The starting design was an 86-residue helical minibinder, modelled against an ATP-binding protein, or possibly one domain of it.

Target sequence: MANPFDRIASRMDAATIRKMGKVAIINGQQVDVVPAELLEEMGPLSGTGRSLVVFTAGYQPRRTDVVEYDGENFTLTRHERFNGKPRIFIE

Starting binder sequence: SKKEKAAIKAIEKALKNLKKAEKNPKNFDAAKARFWQRFQAVMGSKKALKKKIKIAEKAIKLFKKFGDKERAEIFKELREEYKKLL

All structures and binding changes described here came from computation, with nothing measured in the lab.

The binder rested mainly on its second and fourth helices. Helix 4 lay along the target's N-terminal helical stretch: binder L78, E81, Y82 and L85 gathered around target F5, while R71, I74 and F75 covered target M12. Its E70 formed a salt bridge with target R18, and its E77 with target R7 and R11.

On helix 2, binder W36 lay against target A9 and M12 and hydrogen-bonded to D13. Binder D29 and A33 met target M20, R34 reached the target segment from E37 to E41, and Q37 and Q40 bonded to the region around target N83. Each candidate carried one or more swaps in the binder and was compared with the baseline, the best design up to that point.

In complex with the target, the D29F variant was predicted to have much lower affinity. Binder D29, on helix 2, had rested against target K19 and M20. The phenylalanine kept both and added T16, but elsewhere binder Q40 let go of target N83 and K85, and binder M43 left target F5. The ring may have shifted the helix, and it also removed a negative charge beside a target lysine.

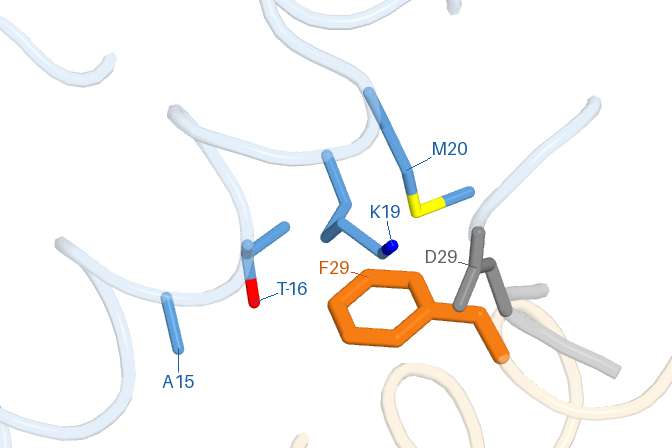
D29F beside target T16, K19 and M20, with the old side chain in gray, the new one in orange and target residues in blue. Here and below, any dashes link polar atoms that lie close in one sampled model; a bond that most other predictions lack is treated as absent in the text.

Q40S+E70D made predicted binding essentially no different. Serine gave up the glutamine's hydrogen bond to target K85 but made one to N83. On helix 4, the shorter aspartate lost the salt bridge to target R18, and binder M43 also slipped off target A9. Either these contacts mattered little or the effects cancelled, and the starting design remained the baseline.

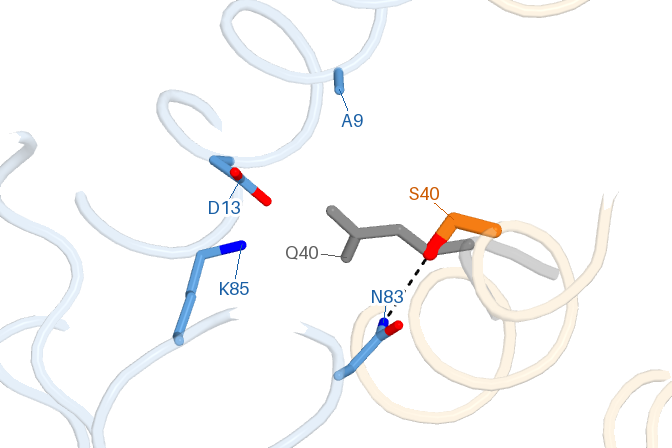
Q40S with target D13, N83 and K85.

Relative to the baseline, R34Y+F75D greatly weakened the modelled association. Binder R34 had hydrogen-bonded to the backbone of target E37, L38 and E40, whereas tyrosine touched only target G43. Aspartate at 75 all but abandoned target M12, and binder W36 lost its bond to target D13, which binder Q37 picked up. Removing a positive charge from an acidic segment and putting a carboxylate beside a methionine were both plausible costs, which this candidate could not separate.

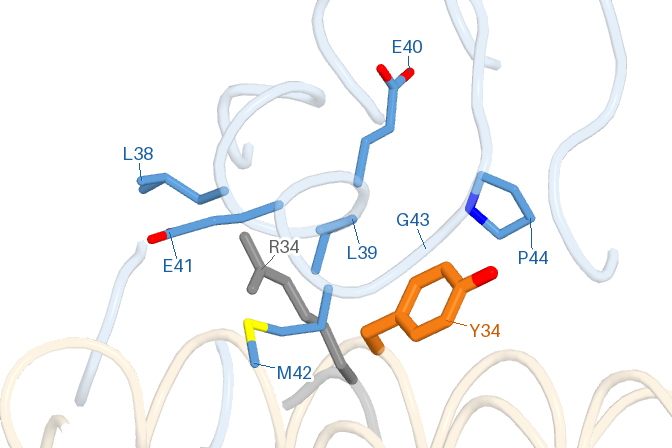
R34Y with the target stretch from L38 to P44.

For the modelled complex, Q40R was an affinity-enhancing change. The glutamine had leaned on target N83 and hydrogen-bonded to K85. Arginine formed a salt bridge with target D13 and a hydrogen bond to the N83 backbone. Its reach and positive charge probably suited this spot well enough to outweigh the like charge of nearby target K85. Q40R was carried forward as the new baseline.

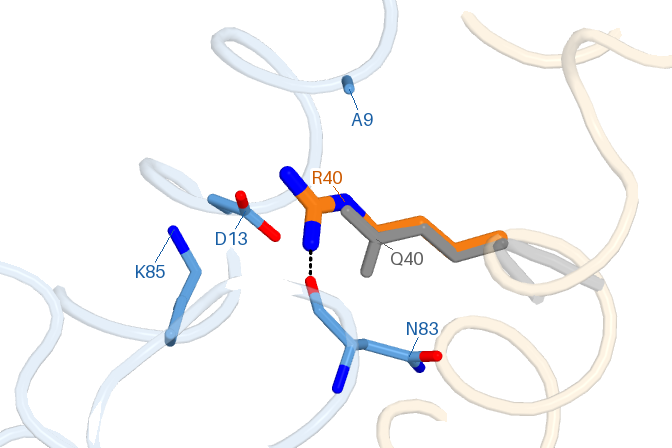
Q40R among target A9, D13, N83 and K85.

D29V+L85Y made predicted binding much weaker. Valine still touched target M20, as the aspartate had, and tyrosine took over the leucine's contact with target F5. The differences lay elsewhere: binder W36 lost target A9 and its bond to D13, binder R71 left target M12, and binder M43 gained target I8 and M12. The center of the interface seemed to have rearranged, though neither swap could be singled out.

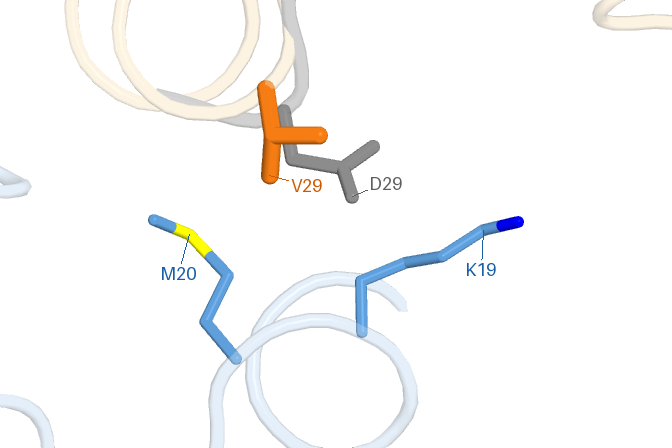
D29V next to target K19 and M20.

Compared with the baseline, D29N weakened the computed association. Asparagine lay against target M20 just as aspartate did, so the contacts offered no explanation. Because the two are nearly the same size, the result pointed to charge. An attraction to target K19 would fit all the replacements tried here, although no salt bridge was seen.

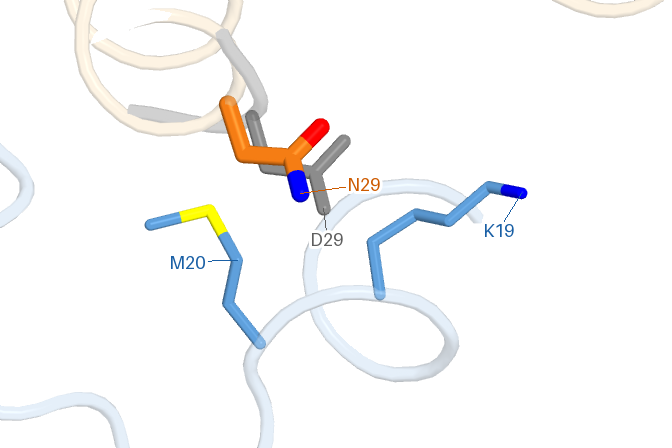
D29N next to target K19 and M20.

The Q37S variant was predicted to reduce the affinity of the complex. Binder Q37, on helix 2, had lain against target L39 and F82 while hydrogen-bonding to N83. Serine preserved the hydrogen bonding but reached neither hydrophobic residue. This suggested that the length of the glutamine mattered as well as its polar tip.

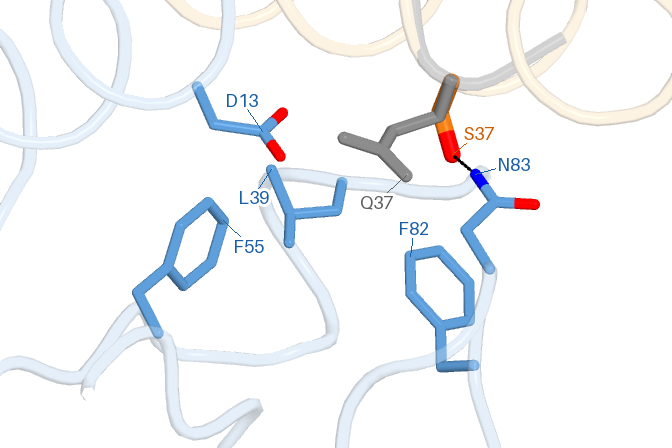
Q37S with target L39, F82 and N83.

A41Y+M43T made binding weaker in the prediction. Binder A41, on helix 2, only grazed target N83, and the much larger tyrosine did no more. In the loop that follows, threonine lost the methionine's contacts with target F5 and A9. The pair thus added bulk without adding contact, but which swap did the harm was unresolved.

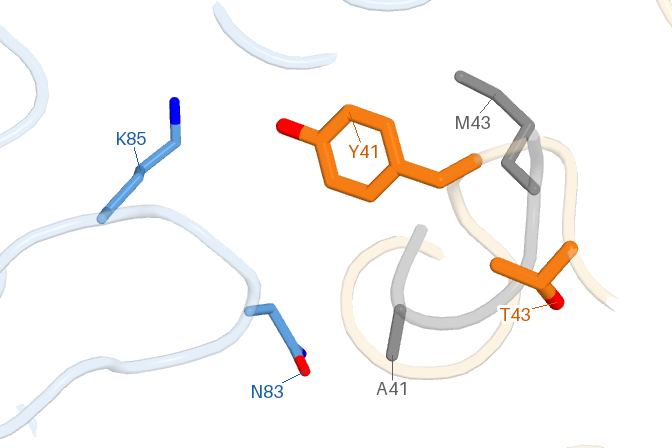
A41Y and M43T near target N83 and K85, with the old binder laid onto the new pose.

Against the baseline, Q37M loosened the predicted association. Methionine kept target F82 and the backbone hydrogen bond to N83, but lost L39 and the side-chain bond to N83. Binder R34 also lost its bond to the target E37 backbone, and binder M43 left target F5 and A9. Serine had offered polarity without length and methionine length without polarity, so the site appeared to need both.

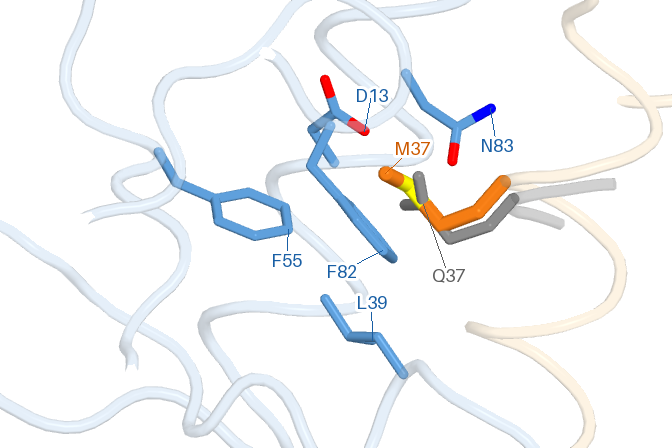
Q37M with target L39, F82 and N83.

In the computed complex, E70W was roughly affinity-neutral. Tryptophan traded the salt bridge with target R18 for contact with target R11, M12 and A15. Meanwhile binder D29, F75 and E77 lost touch with target M20, M12 and I8, respectively. The new surface may simply have offset these losses. Together with the aspartate tried earlier, this suggested that the salt bridge was dispensable. The baseline kept E70.

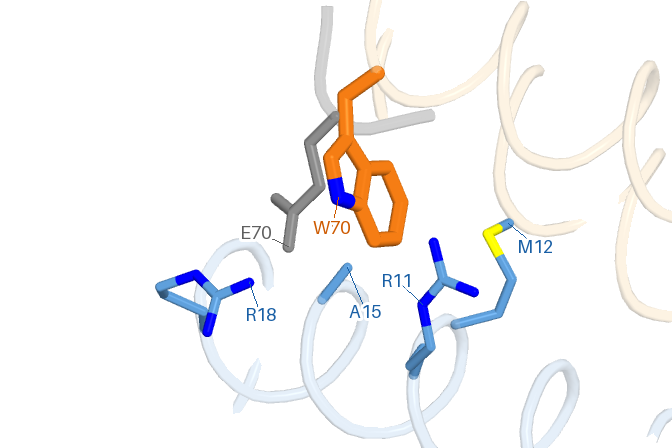
E70W alongside target R11, M12, A15 and R18.

A33G+A41L made modelled binding far weaker. Glycine removed the methyl group that had rested on target M20 and merely brushed L39, while leucine at 41 found no lasting partner. Binder R40 lost its bond to the target N83 backbone, and binder M43 lost target A9. Glycine tends to destabilize helices, which may have contributed, but neither swap was tested alone.

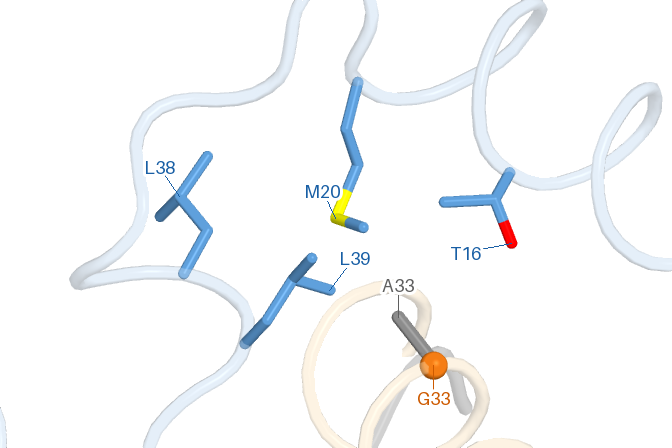
A33G with target M20, L38 and L39.

Relative to the baseline, D29F+R38K sharply weakened the predicted association. Before the swaps, binder D29 had touched target M20, and binder R38 had only skimmed target E41. The candidate could not be placed reliably on the target, so its contacts could not be read. D29F was the likelier cause, given its earlier result alone.

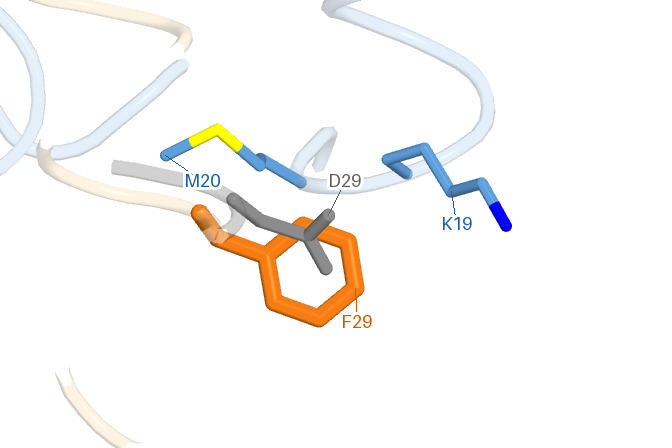
D29F near target K19 and M20, with the variant laid onto the earlier design's pose.

For the binder paired with the target, A30V+R38K was predicted to enhance affinity. Binder A30, on helix 2, had hardly reached target M20 and L38, whereas valine settled against L38. Lysine at 38 made no persistent contact, and binder D29 came away from target M20. A slightly larger hydrophobic group filling space beside a leucine was an appealing explanation, though the swaps were not separated. Both joined Q40R in the new baseline.

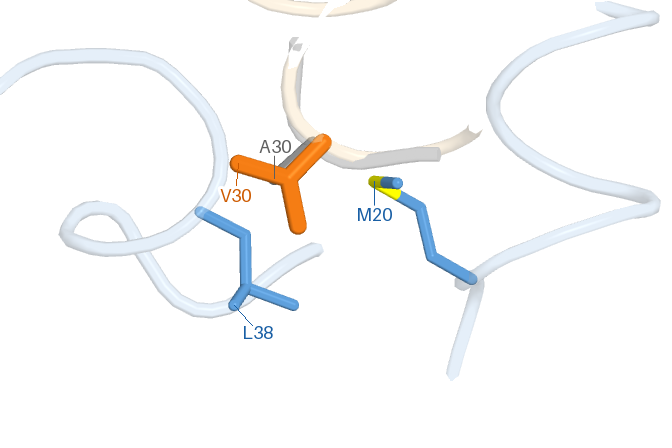
A30V beside target M20 and L38.

Q37L+M43V made computed binding much weaker. Leucine touched target L39 and N83 and kept the backbone hydrogen bond, but lost F82 and the side-chain bond to N83. Valine at 43 reached neither target F5 nor A9, and binder R40 came off target N83. Binder N17 gained a hydrogen bond to target E41, and binder R34 gained bonds to the target backbone at L38 and E40, evidently without making up the difference. The result matched the pattern of the other Q37 replacements.

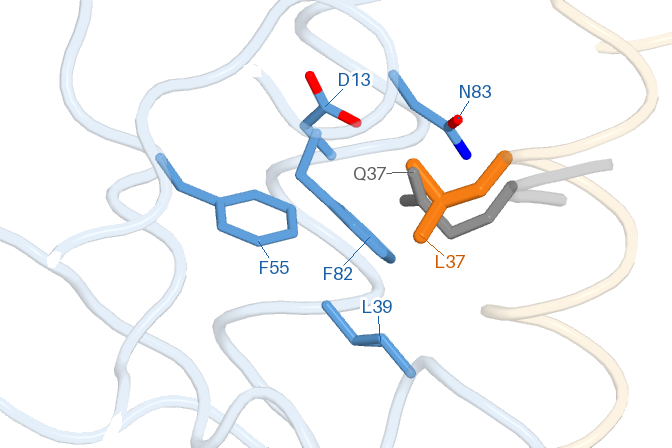
Q37L with target L39, F82 and N83.

Set against the baseline, R34M greatly weakened the modelled association. Methionine lay against target L39, E40 and E41, as arginine had, but could not hydrogen-bond to the backbone of target E37. With so much contact preserved, the loss pointed to arginine's charged, hydrogen-donating tip, which suits a segment rich in glutamates. The tyrosine tried earlier had also lacked that group.

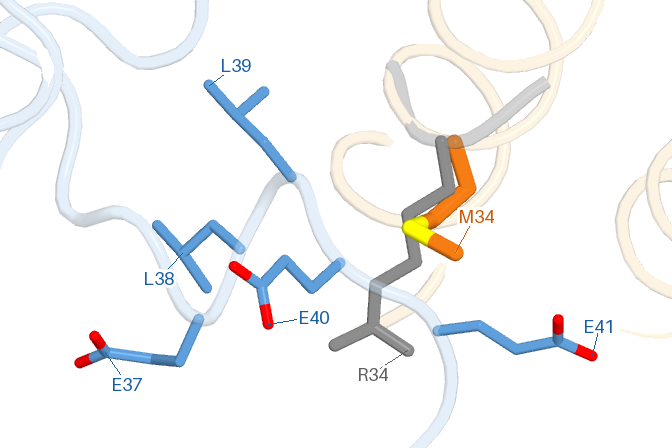
R34M along the target segment from E37 to E41.

M43V alone was predicted to be about affinity-neutral for the complex, and was not carried forward. The shorter valine gave up the methionine's contacts with target F5 and A9, which were therefore probably expendable. That made Q37L the likely source of the loss when the two were combined. It also cast suspicion on A41Y in A41Y+M43T, although threonine was never tested alone.

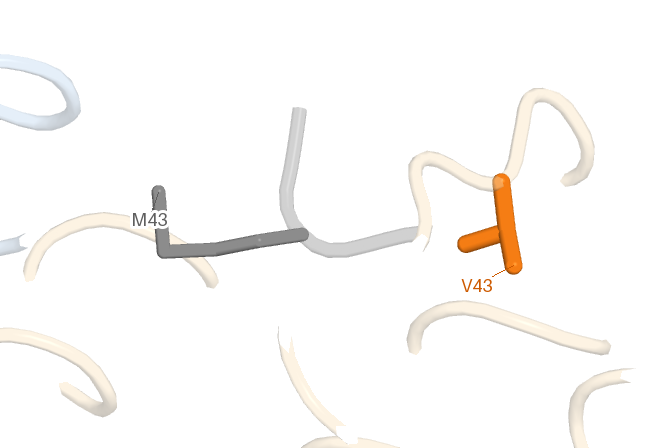
M43V, with the old binder laid onto the new pose and no target residue close enough to be drawn.

The best design overall was A30V+R38K+Q40R, predicted to bind far better than the start and modelled with a confident interface. In this structure binder R40 rested against target A9 and N83 without its earlier salt bridge to D13, so that bridge remained a tentative explanation for its benefit.

Final binder sequence: SKKEKAAIKAIEKALKNLKKAEKNPKNFDVAKARFWQKFRAVMGSKKALKKKIKIAEKAIKLFKKFGDKERAEIFKELREEYKKLL

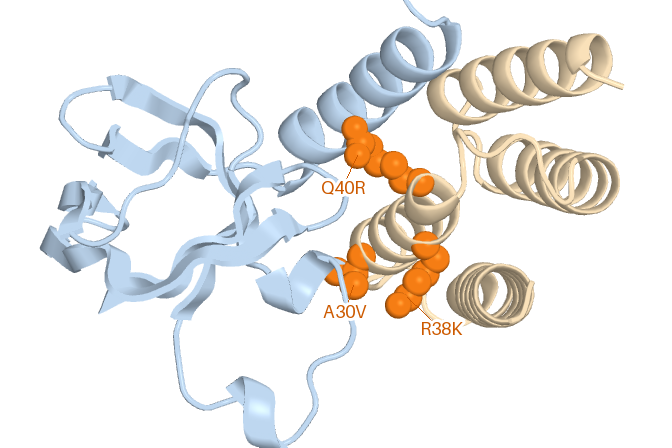
The final complex, with the target in pale blue, the binder in pale orange and the side chains that differ from the start as orange spheres.

Taken together, the predictions favored a binder with specific chemistry along helix 2. They favored arginine at 34 against the target's acidic E37 to E41 segment, and glutamine at 37 to span target L39 and F82 while bonding to N83. They also preferred arginine at 40 near target D13 and N83, and aspartate at 29 beside target K19. Small hydrophobic residues appeared to suit position 30, against target L38, and position 33, against target M20, though both were judged only in paired swaps. Binder W36 and the hydrophobic face of helix 4 covered target F5, I8, A9 and M12, but were largely untested, while binder positions 43 and 70 tolerated some change.

The swaps to avoid, by these predictions, were those that removed the charge at 29 or 34, or gave up either length or polarity at 37. Glycine at 33, bulky residues at 41, aspartate at 75 and tyrosine at 85 were also suspect, with the caution that each appeared only alongside another swap.